The target is a bacterial C4-type zinc ribbon domain-containing protein, possibly represented here by a single domain. Its binding site is a largely helical, lysine-rich surface near the N-terminus, with adjoining loops. The binder is a 117-residue nanobody (VHH).

Target sequence: MKGKMNPQVTILLKLHKLEKNGNGVGKVKDFRSLEKHLDPTLLKRYQKLKERKGTAVAVLENGVCSGCQMVYPDSHEMLRYKNFIRTCEYCGRLLVVTERASKTSVA

Starting nanobody sequence: QVQLQESGGGLVQAGGSLRLSCKASGITVSDNVMTWYRQAPGKERELVALITPPGYTITVDSVKGRFTISRDNVQNTVYLEMNNLKPEDTAVYYCNALDPSLQEEYWGQGTQVTVSS

Residues are numbered sequentially along each chain, not by an antibody convention. In the starting model, nanobody T35, Y37, N96 and E105 make polar contacts with target K14. CDR2 lies against target P7, T10, I11 and H37, while CDR3 reaches target M5, K17 and the T98–R100 loop. All structures and effects described here come from computational prediction and assessment of the interface, not from measurement. Each variant is compared with the parent sequence, the best design up to that point, and every change is in the nanobody.

The first variant combines T35→R in CDR1 with S101→N in CDR3. T35 hydrogen-bonds to and packs against target K14, while S101 has a backbone hydrogen bond with target T98 and touches E99. Predicted affinity falls sharply, and no reliable binding mode emerges. A long, positive arginine beside K14 could cause both crowding and repulsion, although the two changes cannot be separated.

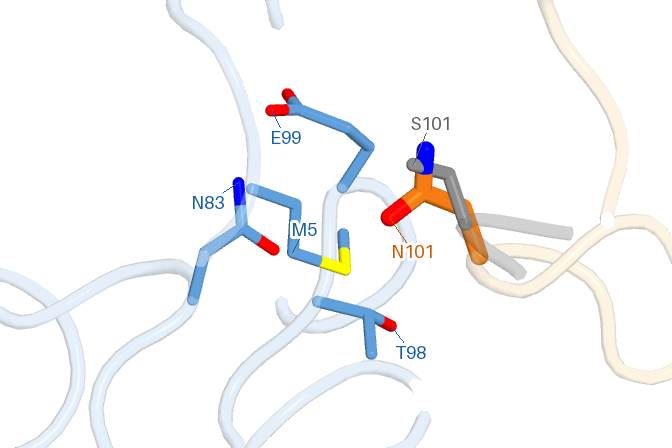
S101→N, overlaid on the parent pose near target M5, T98 and E99, with the old side chain in gray, the new one in orange and target residues in blue. Throughout, dashed lines are the polar contacts of just the one model drawn; the discussion ignores those that don't recur across predictions.

The next variant pairs Y56→I in CDR2 with Q103→M in CDR3. Y56 rests on target P7 and hydrogen-bonds to H37, and Q103 has a backbone hydrogen bond with target K17. The predicted effect is negative, and the nanobody's placement becomes uncertain. Isoleucine lacks tyrosine's ring and hydroxyl, but either change could be responsible.

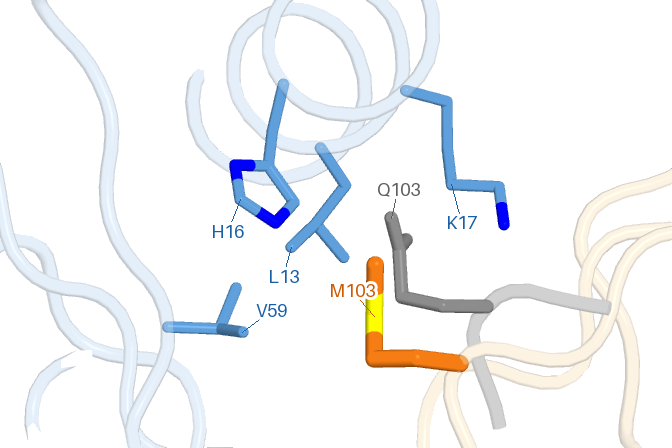
Q103→M near target L13, H16 and K17.

Q103→M is then made alone, at the same contact with target K17. It is predicted to be harmful, again without a dependable pose. Methionine is thus enough to set this parent back, which leaves the contribution of Y56→I unresolved.

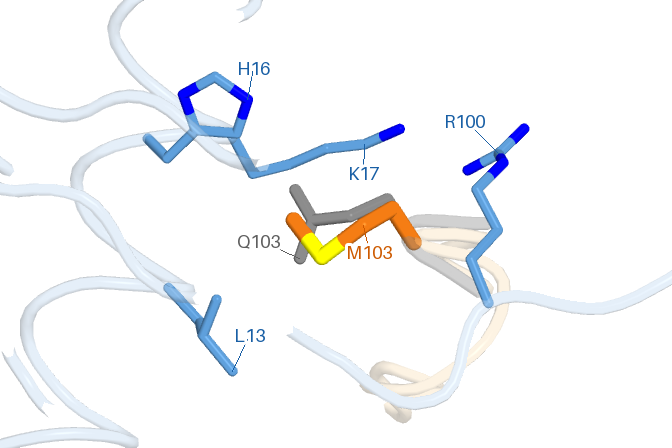
Q103→M alone, with target L13, H16, K17 and R100.

I58→T alters a CDR2 residue that packs against target I11 and H37. The predicted effect is strongly negative, and the complex cannot be modelled with confidence. Threonine keeps the branched shape but is smaller and polar, so it probably covers this nonpolar patch poorly.

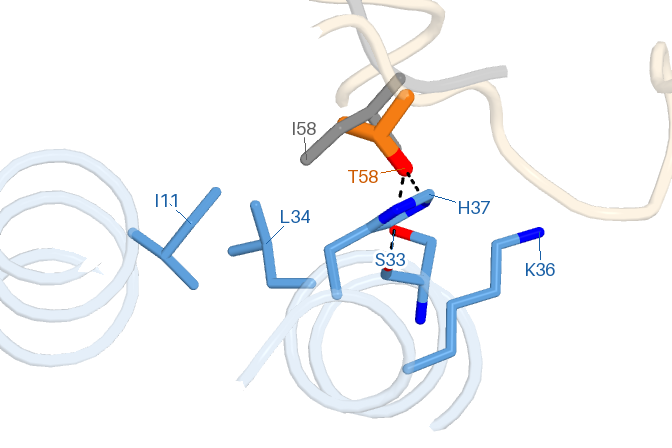
I58→T among target I11, L34 and H37.

P100→V replaces a CDR3 proline that lies against target M5. Predicted affinity rises, and the variant becomes the parent sequence. Valine retains M5 and also reaches target L13. The gain plausibly comes from this broader hydrophobic contact, though removing the proline ring may also let the loop adjust.

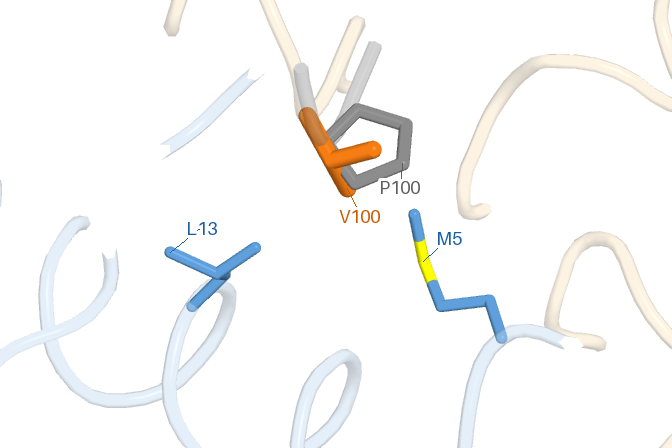
P100→V beside target M5 and L13.

Two CDR2 changes follow together, L50→E and T52→S. L50 contacts target L34, and T52 contacts target T10. The pair is predicted to be very harmful and yields no trustworthy pose. Glutamate brings charge to a hydrophobic contact and serine removes a methyl group, so either could weaken the packing.

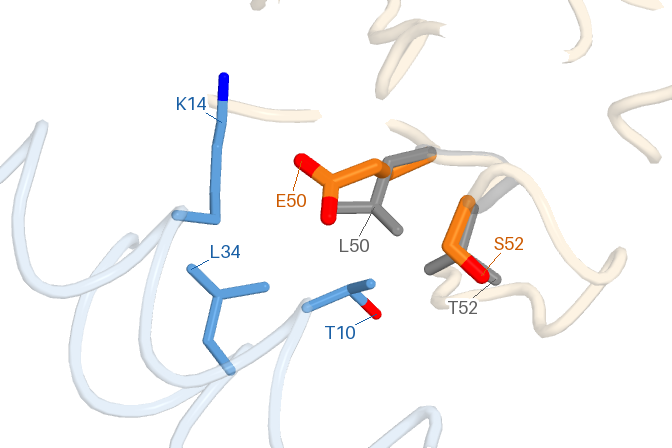
L50→E and T52→S, overlaid on the parent pose near target T10, K14 and L34.

L102→R changes a CDR3 residue that only grazes target R100. It is predicted to be harmless but brings no clear gain, so the parent sequence is retained. The arginine packs against R100, while nanobody V33 and L98 pick up contacts with target T10 and L13, respectively. Tolerance of neighboring positive charges suggests that this position is fairly exposed to solvent.

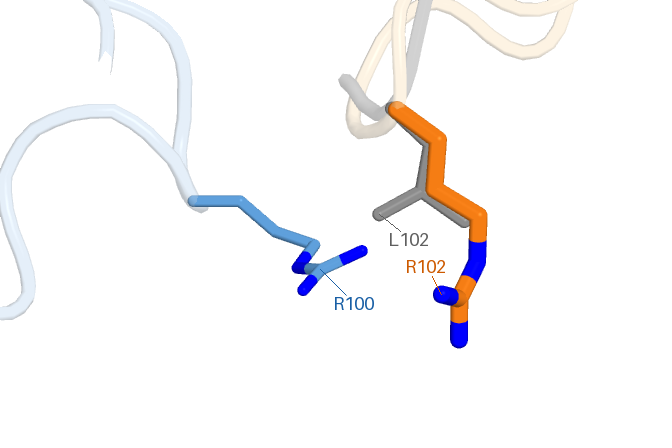
L102→R beside target R100.

T52→K puts a long, charged side chain where threonine meets target T10. Predicted affinity drops steeply, and the model no longer places the nanobody reliably. The space against the helix may be too tight for lysine, and the basic surroundings are unlikely to favor its charge.

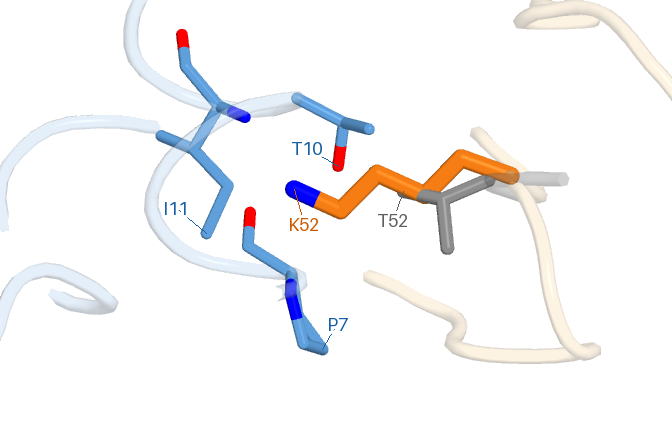
T52→K, overlaid on the parent pose near target P7, T10 and I11.

In CDR3, L98→P replaces a leucine lying against target K14 and K17. The predicted effect is large and negative, with no well-defined complex. Leucine can cover the nonpolar stems of lysine side chains. Proline has less reach and also restricts the backbone, and either property could explain the loss.

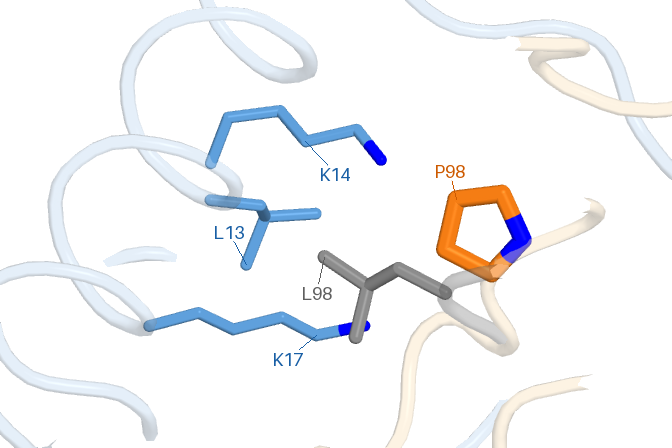
L98→P near target L13, K14 and K17.

T52→Q places an uncharged amide at the contact with target T10. This change is predicted to be severely harmful, and the binding mode is uncertain. Since lysine and glutamine both fare poorly, side-chain length or the loss of threonine's branched shape is a likelier explanation than charge alone.

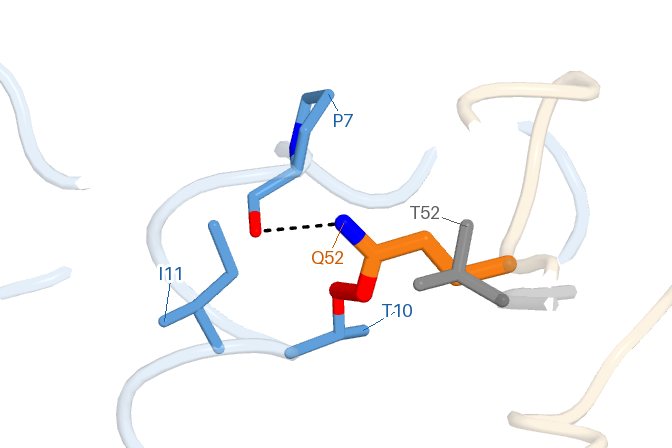
T52→Q near target P7, T10 and I11.

Another variant joins T52→S with E105→Y in CDR3. T52 touches target T10, while E105 lies against target K17 and hydrogen-bonds to N21. Predicted affinity falls a long way, and no convincing pose is found. Tyrosine removes a negative charge from a basic surface and adds bulk. Both variants containing S52 fare badly, but each carries a second change, so serine's own effect is unknown.

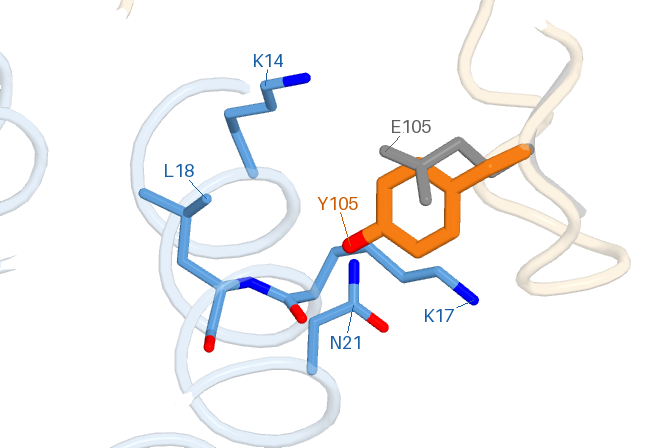
E105→Y, overlaid on the parent pose near target K14, K17, L18 and N21.

Q103→E exchanges an amide for an acid of similar size. In the current parent, Q103 touches target H16 as well as making its backbone hydrogen bond with K17. The predicted effect is strongly negative, with no dependable placement. The contacts do not explain this, but a nearby lysine is evidently not enough to make an acid favorable.

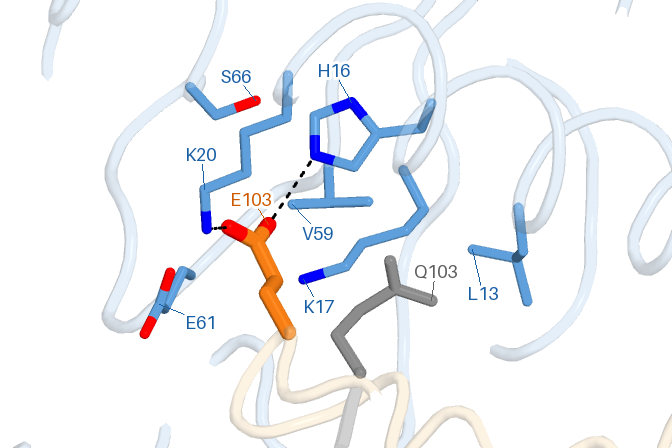
Q103→E near target L13, H16, K17 and E61.

L98→N and V100→T are made together in CDR3. L98 covers target K14 and K17, and V100 covers target M5 and L13. The combination is predicted to be very harmful and leaves the pose unresolved. Each change makes a hydrophobic contact more polar at roughly similar size, which suggests that nonpolar character matters at one or both positions.

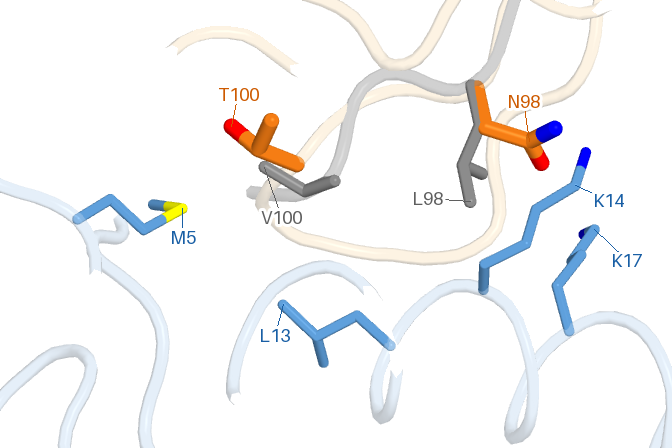
L98→N and V100→T, overlaid on the parent pose near target M5, L13, K14 and K17.

Q103→S shortens the residue that contacts target H16 and K17. Predicted affinity falls. The backbone hydrogen bond with K17 survives, but the H16 contact disappears, probably because serine cannot reach it. Added packing of nanobody V33 against target T10, and of T35 and Y37 against K14, does not compensate.

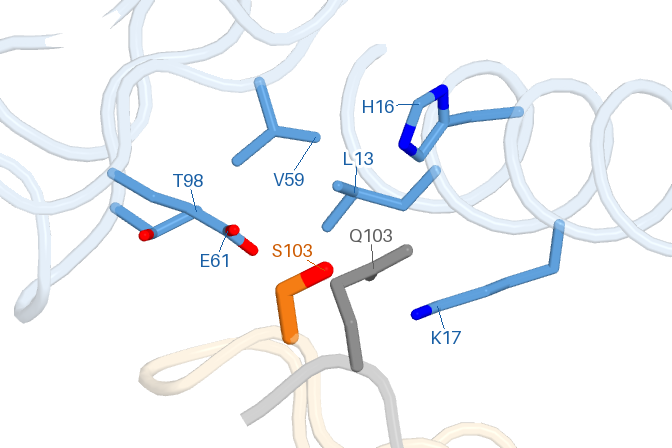
Q103→S near target L13, H16 and K17.

V33→E alters a CDR1 residue in marginal contact with target T10 and K14. The predicted effect is markedly negative, and no reliable complex results. Glutamate could in principle pair with K14, but that lysine already has polar partners, and a larger, charged group may be hard to bury beside it.

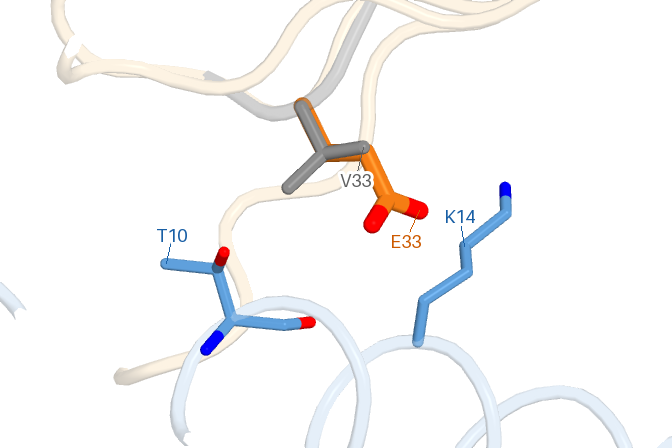
V33→E, overlaid on the parent pose near target T10 and K14.

S101→R is next combined with Q103→M. S101 has a backbone hydrogen bond with target T98, and Q103 contacts target H16 and K17. The pair is predicted to be helpful, and both changes enter the parent sequence. R101 keeps the T98 bond, packs against target E99 and adds a hydrogen bond between their backbones. M103 keeps the K17 bond and packs along target L13, H16 and K17, while nanobody L102 gains a backbone hydrogen bond with target R100.

Arginine suits the acidic E99, and methionine suits the nonpolar parts of the helix. However, Q103→M alone is unfavorable in the starting sequence, so its value here may depend on R101, V100 or both. Neither change can be credited separately.

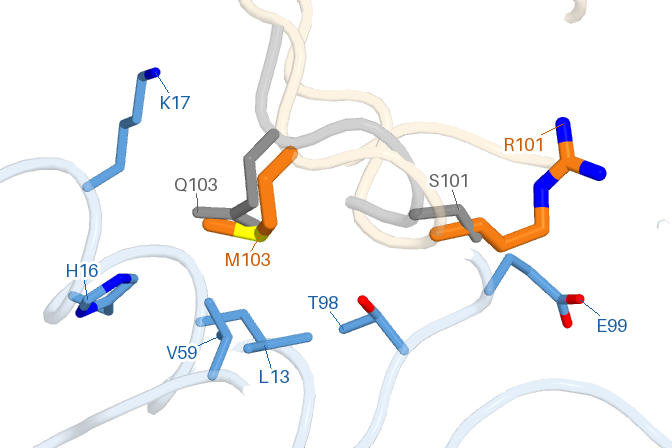
S101→R and Q103→M with target L13, H16, K17, T98 and E99.

The following variant carries S30→E in CDR1 and T52→Q. S30 has a backbone hydrogen bond with target K4, and T52 rests on target T10. Predicted affinity declines sharply. E30 holds no persistent target contact, whereas Q52 packs against T10 and hydrogen-bonds to both T10 and the backbone of P7. Meanwhile, nanobody Y37 loses its hydrogen bond to target K14, and L47 and P53 lose their packing against target D30 and T10, respectively. Glutamine may make its new bonds at the expense of the wider fit, consistent with its earlier result, although E30 may contribute.

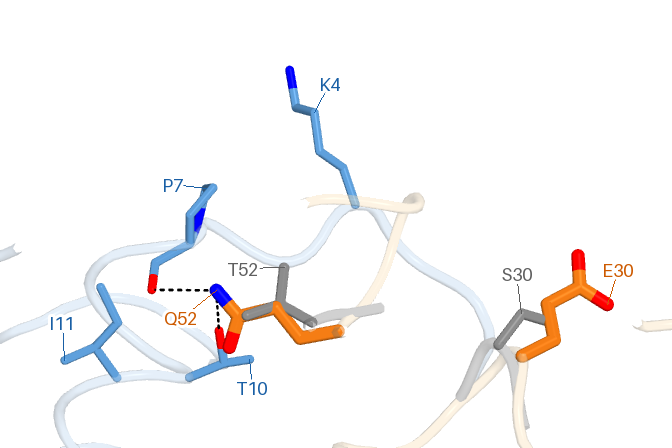
S30→E and T52→Q with target K4, P7, T10 and I11.

V100→S and R101→Y change adjacent CDR3 residues. V100 contacts target M5 and L13, and R101 engages target T98 and E99. The predicted effect is heavily negative, and the nanobody has no clear pose. Serine gives up hydrophobic surface and tyrosine gives up the charge that complements E99, but their shares of the loss are unknown.

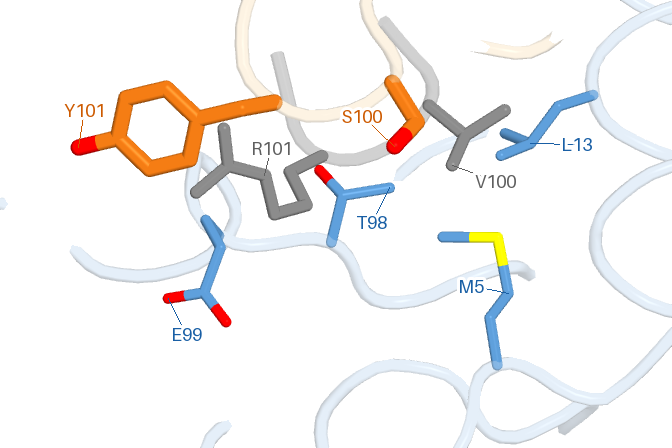
V100→S and R101→Y near target M5, L13, T98 and E99.

P54→N replaces a CDR2 proline that packs against target K4 and P7. The predicted effect is positive, and the change is kept. Asparagine touches the same residues, so its contacts do not explain the gain. It often suits turns and may allow a more favorable loop conformation.

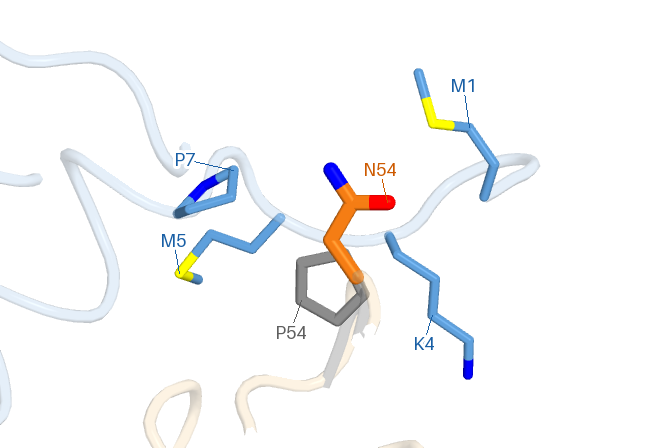
P54→N near target K4, M5 and P7.

The best design overall carries P54→N, P100→V, S101→R and Q103→M. Its predicted affinity is far higher than that of the starting nanobody, and its interface is modelled with confidence. In this model, R101 forms a salt bridge with target E99, and nanobody D31 and E46 form salt bridges with target K4 and K29, respectively.

Final nanobody sequence: QVQLQESGGGLVQAGGSLRLSCKASGITVSDNVMTWYRQAPGKERELVALITPNGYTITVDSVKGRFTISRDNVQNTVYLEMNNLKPEDTAVYYCNALDVRLMEEYWGQGTQVTVSS

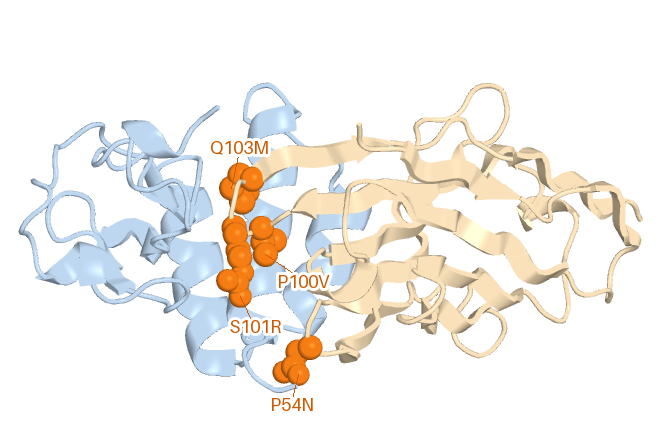
The final complex, with the target in pale blue, the nanobody in pale orange and side chains that differ from the start as orange spheres.

For this target, the predictions favor a binder that surrounds target K14 with polar partners and covers the neighboring helical surface with nonpolar side chains. Nanobody T35, Y37 and N96 supply the hydrogen bonds, and L98 lies along target K14 and K17. In CDR3, the preferred arrangement has a hydrophobic valine at 100 against target M5 and L13, together with arginine at 101 facing E99 and methionine at 103 against L13 and K17, the latter two supported only as a pair. Position 102 accepts either leucine or arginine.

In CDR2, the models favor a compact threonine at 52 against target T10, a hydrophobic isoleucine at 58 against I11 and H37, and asparagine over proline at 54. Nanobody L47, L50, Y56, D61 and E105 also contact the target, although none is changed in isolation. The predictions argue against long side chains at 52, proline at 98, serine at 103 and more polar replacements at hydrophobic contacts such as 58. They also caution against adding acids simply because the site is rich in lysine: every variant that introduces a glutamate, at 30, 33, 50 or 103, has much lower predicted affinity, though only those at 33 and 103 are made alone.